Nanobody substitutions against an anti-sigma factor antagonist

The surface covered by this nanobody, on an anti-sigma factor antagonist from Bacteroidota, consisted of helical segments and a neighboring loop. All structures, and every gain, loss or neutral effect described here, were computed rather than measured.

Target sequence: MKYELEEQDKYTIITLKQEKVDSSIAPDIKSKLVKMHAEGVGNLVIDLADVKYMDSSGLSALLVGNRLFTEDGGDFILCNISDHVMKLINISQLDKVLSIVQNKEEAVDLVYMNELEREFKKENPDGE

Starting nanobody: EVQLVESGGGLVQAGGSLRLSCVASGIDVSRYVLAWYRQPPGNERDWVATISSKGTYYADSVKGRFTVSRDNAKNTLYLQMNSLEPEDTATYYCWDAENNIWGQGTLVTVSS

Backbone model:
């Protein structure tokens, strides 16, 4: 599977360089997400700008990543989603489970906002 | 390997109640994104309800009448269906979204 990584202090962006994300590459995506999480990546942004087609196998790989990163209190954010991929997510009604924004800039902003909120909660565990 | 087995379907009068079960093996139902779908006769499969670590979600057509829940000790997903209507007649499937695995389905028939 082809991809590009942008690694920063508070986040990593993985850009999938695949036009089709289906059963032929979904296992590889799943393995990469598991490996990144195991290597200590806390907040992950998935850039889908090049992805024109996805099926349920691809969607399942993203859901595995979503569980792994969010169970540890991190972010798992999708951006640059094509109309086709958005329809798949909506038909499956998973837009309520997945964090989706328009572009990378919004995804990065969301990571920083969530990191700030998490830091305030650690200092004030009872909440407000 | 993941397996899902639905049960609890049957014939029920309008206004009645029914509880569907989906027994899972190979996954821990407490942590996975799981869903109920239904397929009315001659129609496409429709989303009914989802349970995730973030909460529970329902289609507008069943909101207030159906409740999804899970029993971790029995590794089982439930769908409690109240105030059933003839339009609820369908084969009901549970779905493990993370593994993309479907059960075989259980038929619910609601007579008027």
């Amino acid at each position: 599977m082809k991809y590009e990584l942008e690694e920063q202090d508070k986040y990593t962006i993985i850009t999938l360089k695949q036009e089709k994300v289906d059963s032929s590459i979904a296992p590889d995506i799943k393995s990469k997400l598991v490996k990144m999480h195991a290597e200590g990546v806390g907040n992950l942004v998935i850039d889908l700008a090049d992805v024109k087609y996805m099926d349920s196998s691809g969607l399942s790989a993203l859901l595995v990543g979503n569980r792994l990163f969010t169970e540890d209190g991190g972010d798992f954010i999708l951006c640059n989603i094509s109309d086709h991929v958005m329809k798949l997510i909506n038909i499956s009604q998973l837009d309520k489970v997945l964090s989706i924004v328009q572009n990378k800039e919004e995804a990065v902003d969301l990571v920083y906002m969530n990191e700030l909120e998490r830091e305030f909660k650690k200092e004030n565990p009872d909440g407000e | 390997e993941v397996q899902l087995v639905e049960s609890g379907g049957g014939l029920v009068q309008a206004g009645g109640s029914l509880r569907l079960s989906c027994v899972a093996s190979g996954i821990d139902v407490s942590r996975y994104v799981l869903a109920w779908y239904r397929q009315p006769p001659g129609n496409e499969r429709d989303w009914v309800a989802t349970i995730s670590s973030k909460g529970t979600y329902y289609a507008d057509s069943v909101k207030g009448r159906f409740t999804v829940s899970r029993d971790n000790a029995k590794n089982t997903l439930y769908l409690q269906m109240n105030s059933l209507e003839p339009e609820d007649t369908a084969t009901y499937y549970c779905w493990d979204a993370e593994n993309n695995i479907w059960g075989q389905g259980t038929l619910v028939t609601v007579s008027s």

Numbering is sequential along each chain and follows no antibody scheme. Target residues are labeled as such, and all others belong to the binder. Initially, CDR1 faced target R67 and E71, CDR2 and framework W47 met the loop around target Q93, K96 and V97, and CDR3 lay across target S56, S60, L63, R67 and S92. Each step modified the running best and was compared with it.

Step 1 was R31->N/N99->D. R31 in CDR1 formed a salt bridge with target E71 but sat near target R67, while N99 in CDR3 grazed target S60. Per the model, the pair probably enhanced recognition, and it became the running best. Both new residues made only faint contact, and S52 now met target V97. Relieving repulsion between the arginines may have outweighed the lost salt bridge, although neither substitution was tested alone.

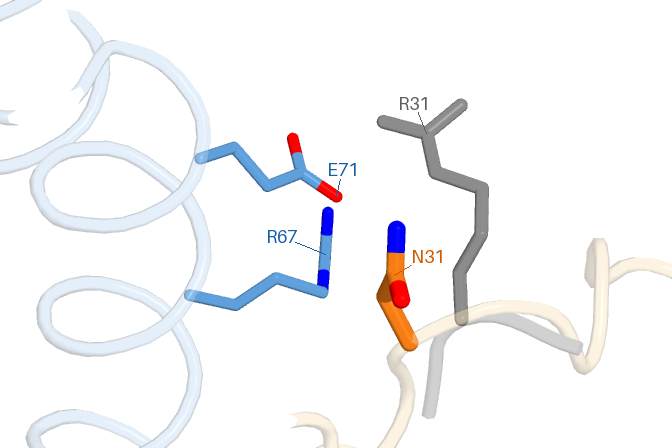
R31->N near target R67 and E71, with the old side chain gray, the new one orange and target residues blue. Throughout, dashed lines are the polar contacts of just the one model drawn; some don't hold up in repeat predictions, and the text doesn't count them.

Step 2, S52->W, replaced a CDR2 serine resting against target V97. Predicted binding was higher, and the substitution was kept. W52 lay against the same valine, while hydrogen bonds from K54 to that valine's backbone and from N100 to target S56 disappeared. The broad indole probably covered this nonpolar spot well enough to compensate.

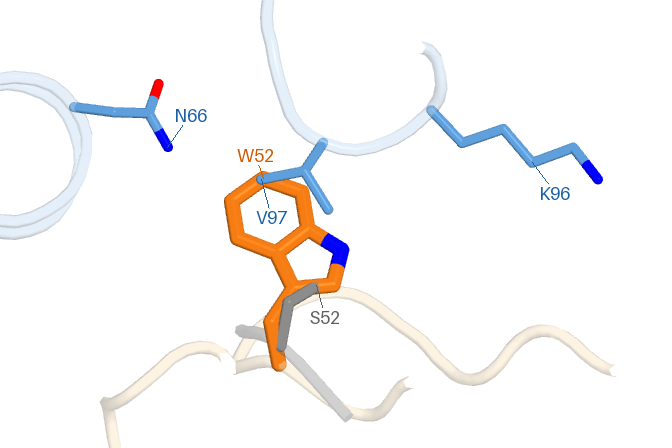
S52->W with target N66, K96 and V97.

Step 3 combined Y57->D/E98->L. Y57 in CDR2 leaned on target K96, and E98 in CDR3 contacted target L63 and formed a salt bridge with target R67. Introducing the pair was expected to lower binding sharply, and it was dropped. No reliable complex emerged. Leucine cannot pair with an arginine's charge, a plausible cause, but losing the tyrosine may also have mattered.

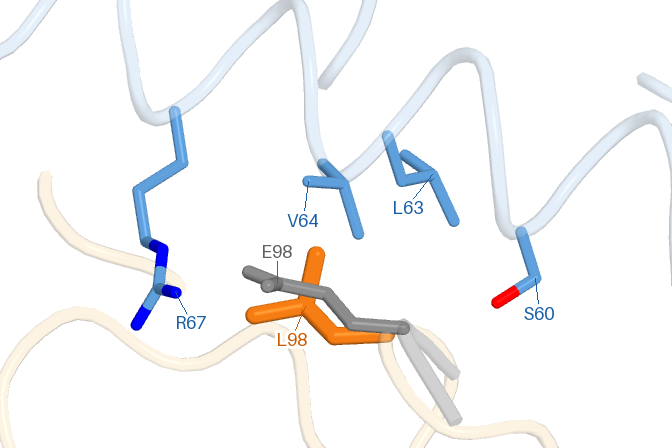
E98->L with target S60, L63, V64 and R67.

Step 4, T50->H/Y57->E, changed two CDR2 residues, one skimming target Q93 and the other lying against target K96. The predicted effect on affinity was strongly detrimental, and the pair was discarded. H50 hydrogen-bonded to the backbone of target S92 and Q93 and contacted target Q93, L94 and V97, while E57 gained a salt bridge with target K96. These added contacts did not explain the loss.

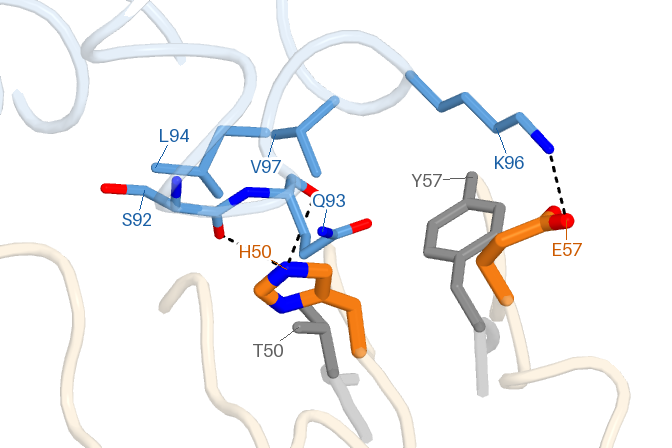
T50->H/Y57->E with target S92, Q93, L94, K96 and V97.

Step 5 was Y32->E/Y57->K. Y32 in CDR1 lay against target R67 and hydrogen-bonded to it, and Y57 rested on target K96. In the computational screen, the pair was predicted to weaken binding greatly and was set aside. E32 formed a salt bridge with target R67, and K57 formed one with target D95 plus a hydrogen bond to target Q93, but N31 left target R67. Exposed charge pairs, which compete with water, may have been a poor exchange for aromatic packing.

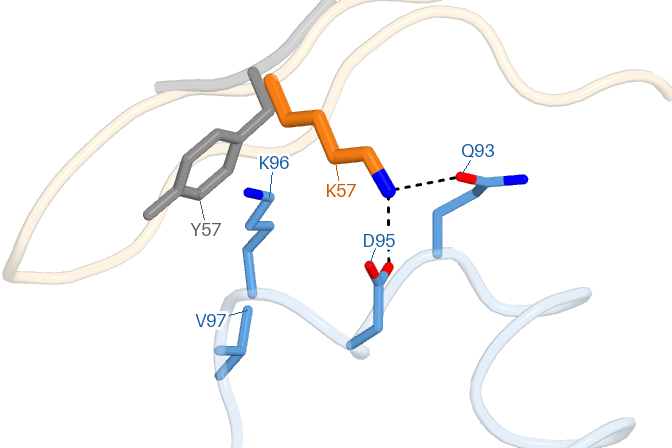
Y57->K with target Q93, D95, K96 and V97.

Step 6, Y57->Q/D99->M, replaced the tyrosine on target K96 and the aspartate at the fringe of target S60. This variant was a stronger predicted binder than the running best and succeeded it. Q57 kept the lysine contact, and M99 remained peripheral. W52 reached target K96, E98 reached target V64 and N100 settled against target S56, while N31's contacts and Y32's hydrogen bond were lost. A small repositioning may have favored CDR2 and CDR3, but neither substitution could be credited alone.

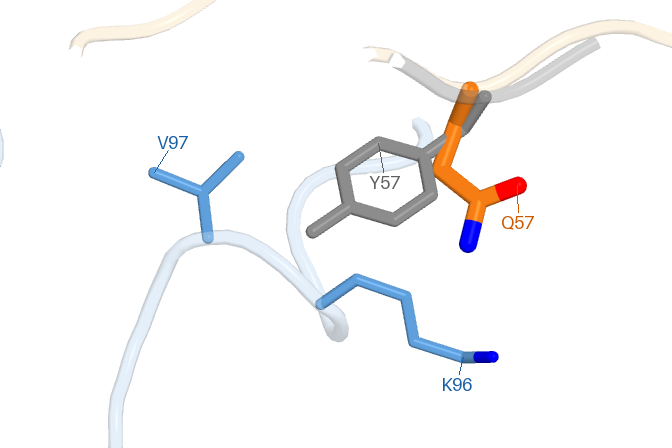
Y57->Q with target K96 and V97.

Step 7, Y32->K/N100->R, altered the residues lying against target R67 and target S56, respectively. Per the model, it probably impaired recognition severely, and it was not kept. The binder could not be placed with confidence. Lysine may have been repelled by target R67, and arginine may have been too long for the space beside the serine.

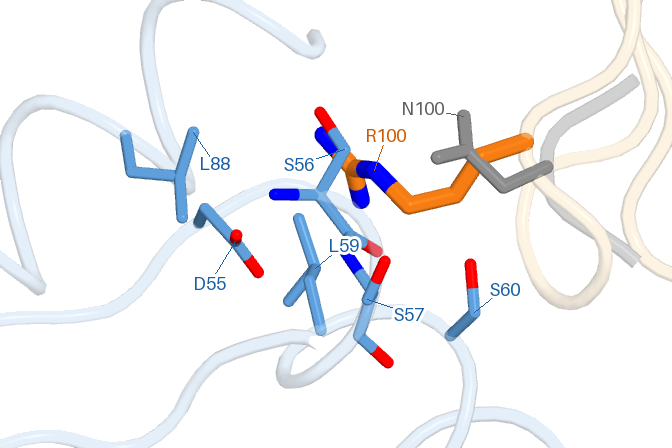
N100->R laid onto the earlier design's pose, with target D55, S56, S57, L59, S60 and L88.

Step 8 was Y32->H/V33->P in CDR1, where Y32 contacted target R67 and V33 lightly brushed target L63, L94 and V97. Predicted binding was lower, so the running best stood. H32 stayed on the arginine, P33 met target V97 and A97 met target L94, but N100 lost target S56. The smaller ring or proline's restricted backbone could have been responsible.

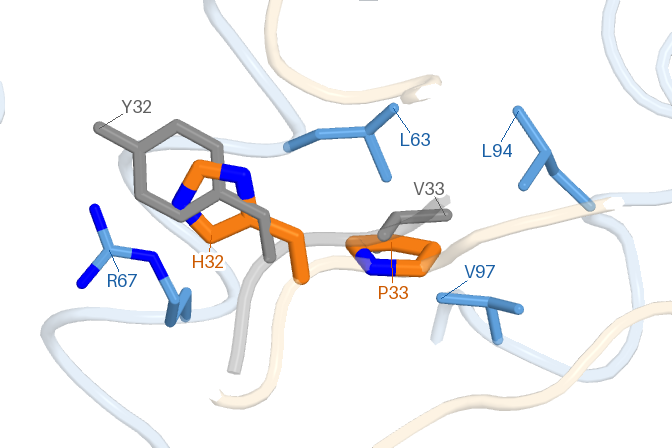
Y32->H/V33->P with target L63, R67, L94 and V97.

Step 9, W52->V/N100->Y, exchanged the tryptophan covering target K96 and V97 and the asparagine beside target S56. Introducing both was expected to reduce binding substantially, and they were dropped. The modelled arrangement was too uncertain to assign contacts. Valine presumably covered less of the target loop, while tyrosine may have crowded the helix.

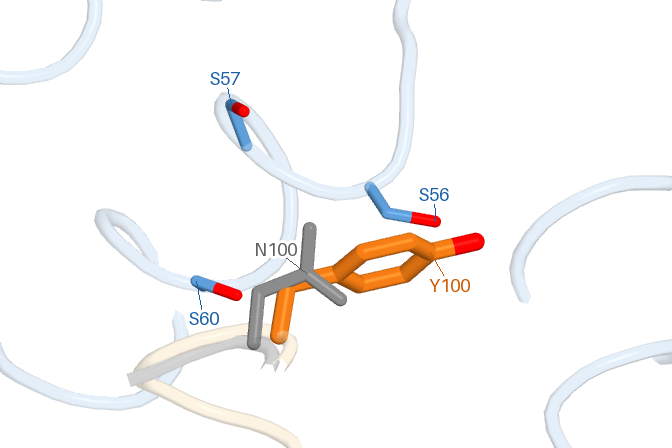
N100->Y laid onto the earlier design's pose, with target S56, S57 and S60.

Step 10, A97->V, enlarged a CDR3 residue whose backbone hydrogen-bonded to target S60. The computed effect on affinity was highly detrimental, and alanine was retained. The new valine contacted target L63 and L94, and N100 regained a hydrogen bond to target S56, but the backbone bond to target S60 was gone. The branched side chain may have kept CDR3 from seating closely.

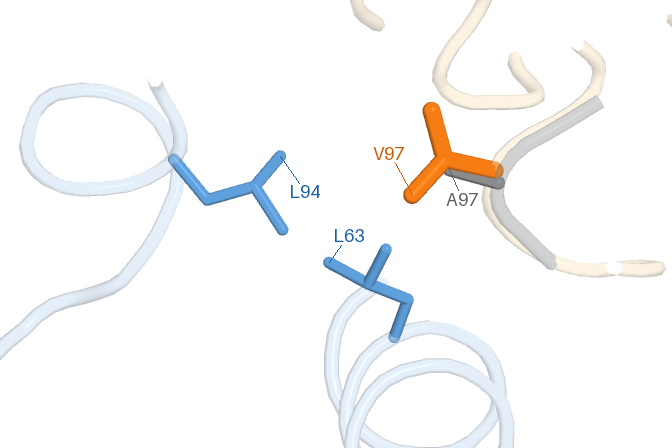
Binder A97->V with target L63 and L94.

Step 11 was M99->D/N100->L. M99 had only marginal contact with target S60, and N100 rested on target S56. The screen predicted that this pair strengthened binding, and it became the running best. D99 remained marginal, whereas L100 spanned target S56 and S60. In CDR1, N31 returned to target R67, Y32 recovered its hydrogen bond there, and V33 contacted target V97. Leucine's fit against the helix was a plausible contributor, though not separable from the restored aspartate.

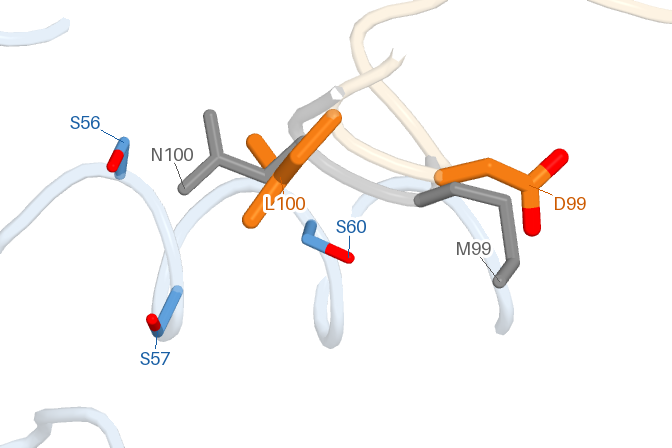
M99->D/N100->L with target S56, S57 and S60.

Step 12 was Y32->D/E98->D. Y32 lay on and hydrogen-bonded to target R67. E98 formed a salt bridge with that arginine, contacted target L63 and V64, and now made a backbone hydrogen bond to target S60. The variant was a far weaker predicted binder than the running best and was discarded. It adopted a different pose, with D32 lacking any stable contact and D98 pairing with target K30. Shortening both side chains probably undid the hold around target R67.

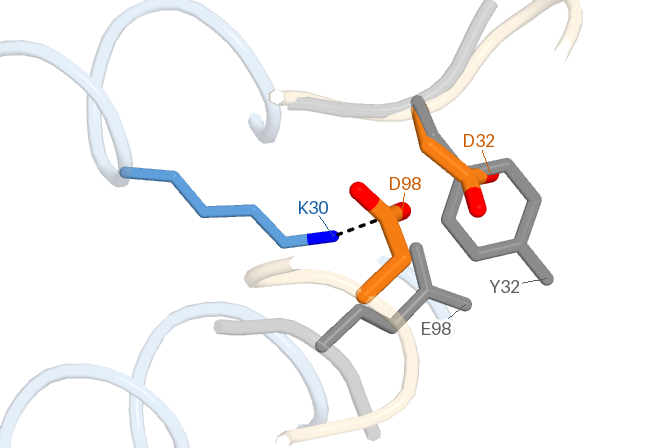
Y32->D/E98->D with target K30, the old binder laid onto the new pose.

Step 13, V33->E/W52->V, changed two residues that touched target V97, with W52 also covering target K96. Per the model, recognition was probably much impaired, and the pair was rejected. No dependable binding geometry was found. A carboxylate near nonpolar surface and the removal of the indole were both plausible causes.

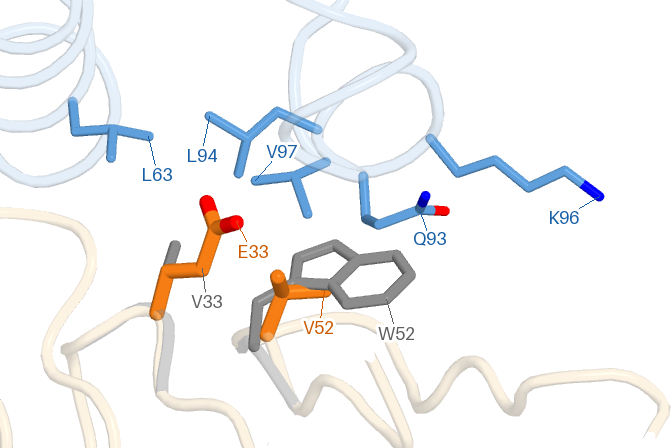
V33->E/W52->V laid onto the earlier design's pose, with target L63, Q93, L94, K96 and V97.

Step 14, Y32->S/E98->W, replaced the tyrosine and glutamate that engaged target R67. Predicted binding was far lower, and neither substitution was carried forward. The complex was again poorly defined. Serine offered little surface to the arginine, and tryptophan supplied bulk without a negative charge, so either could have disrupted the site.

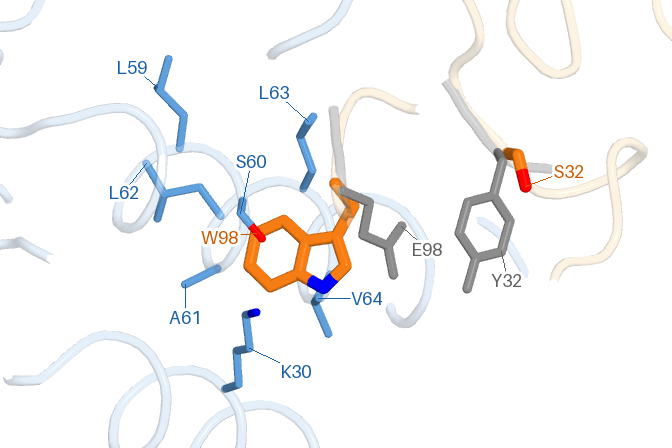
Y32->S/E98->W laid onto the earlier design's pose, with target K30, L59, S60, A61, L62, L63 and V64.

Step 15, N31->A, trimmed a residue that touched target R67 and now hydrogen-bonded to target E71. Introducing alanine was expected to leave binding about the same, and the running best kept N31. A31 contacted both target residues without the hydrogen bond, suggesting that this bond contributed little.

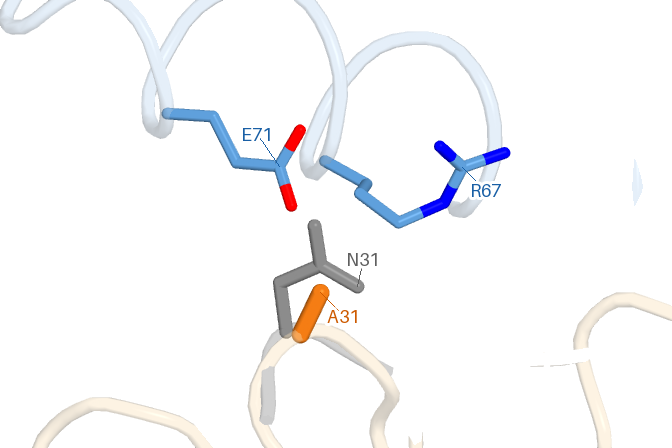
N31->A with target R67 and E71.

Step 16, E98->D, removed one methylene from the residue contacting target S60, L63, V64 and R67. The predicted effect on affinity was markedly detrimental, and glutamate stayed. D98 preserved the salt bridge and the backbone hydrogen bond but no longer reached target L63 or V64. Charge alone therefore appeared insufficient, and glutamate's length probably supplied important nonpolar contact.

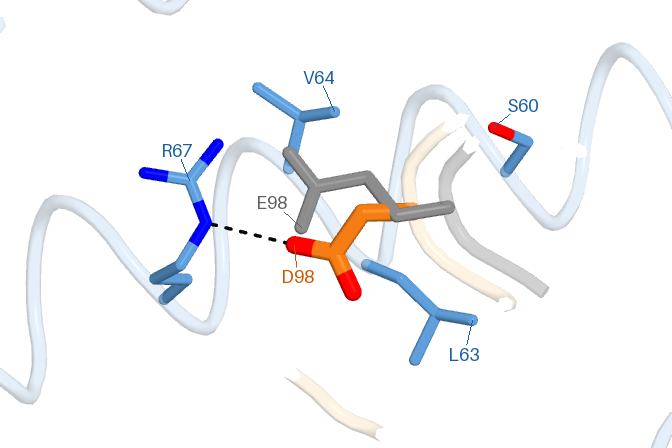
E98->D with target S60, L63, V64 and R67.

Step 17, L100->H, replaced the leucine spanning target S56 and S60. In the screen, it was predicted to weaken binding greatly and was dropped. H100 touched and hydrogen-bonded to target S56 but lost target S60, whose backbone partner on the binder switched from E98 to A97. Leucine's shape seemed more valuable than a polar bond, even beside serines.

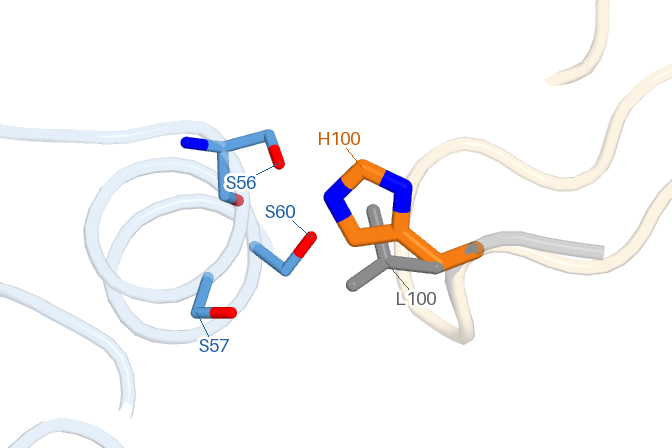
L100->H with target S56, S57 and S60.

Step 18, V33->L/E98->W, enlarged the valine against target V97 and the glutamate paired with target R67. The variant was a much weaker predicted binder than the running best, which was retained. It yielded no trustworthy placement, like the earlier variants with an uncharged residue at position 98. Loss of the glutamate was a likely cause, leaving the effect of L33 unresolved.

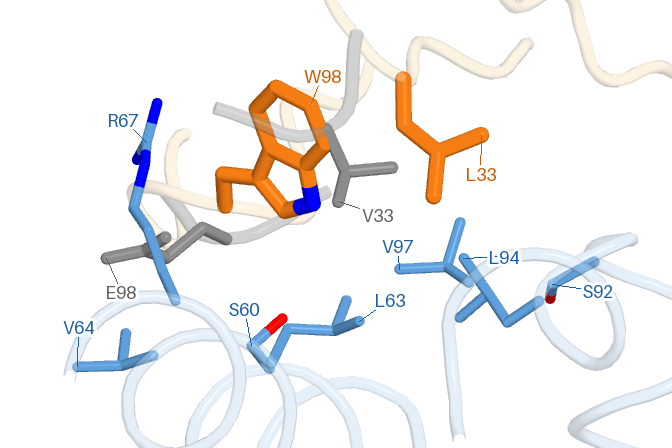
V33->L/E98->W with target S60, L63, V64, R67, S92, L94 and V97.

Step 19, Y32->W/L100->F, placed larger side chains at the contacts with target R67 and with target S56 and S60. Per the model, the pair probably impaired recognition heavily, and it was discarded. Both residues kept their partners, but the hydrogen bond from position 32 vanished and E98 lost target V64. The added bulk may have nudged CDR3 out of place.

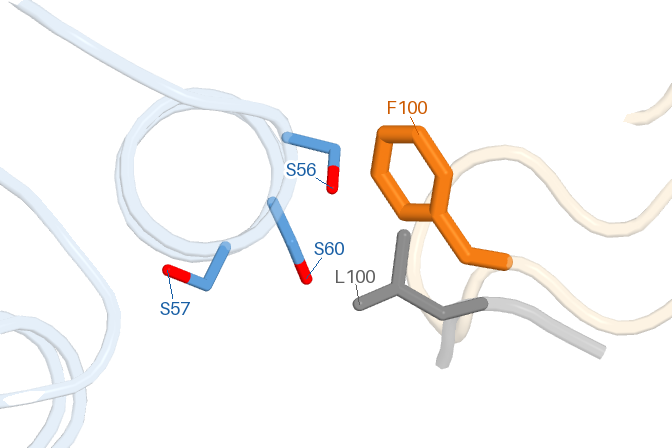
L100->F with target S56, S57 and S60.

The best design overall came from step 11 and differed from the start by R31->N/S52->W/Y57->Q/N99->D/N100->L. Its predicted binding was far better than the starting nanobody's, and its interface was modelled with confidence.

Final nanobody: EVQLVESGGGLVQAGGSLRLSCVASGIDVSNYVLAWYRQPPGNERDWVATIWSKGTQYADSVKGRFTVSRDNAKNTLYLQMNSLEPEDTATYYCWDAEDLIWGQGTLVTVSS

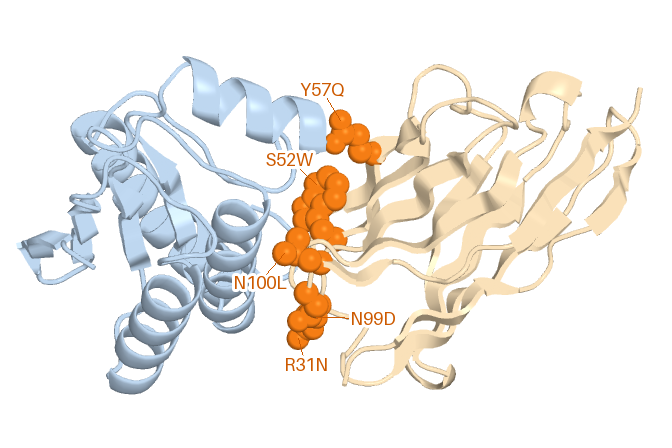
The whole final complex, with the target pale blue, the binder pale orange and side chains that differ from the start as orange spheres.

On the helical part of this target, the predictions favored glutamate at binder position 98, long enough to lie across target L63 and V64 while pairing with target R67. They favored alanine at 97 and leucine at 100, the latter against target S56 and S60. Tyrosine at 32 offered target R67 both a ring and a hydrogen bond, although its replacements were tested only in pairs. Position 31 accepted a small neutral residue, asparagine or alanine, and position 99 stayed peripheral.

On the target loop, the predictions favored tryptophan at 52 over target K96 and V97, accompanied by valine at 33, neutral glutamine at 57 and the untested framework W47 against target Q93. They disfavored shortening E98, enlarging A97 and putting histidine at 100. With less certainty, because the substitutions were paired, they also disfavored removing the charge at 98, charged residues at 32, 33 or 57, histidine at 50, valine at 52 and bulkier residues at 100. Close side-chain fit generally appeared to matter more than additional hydrogen bonds or salt bridges.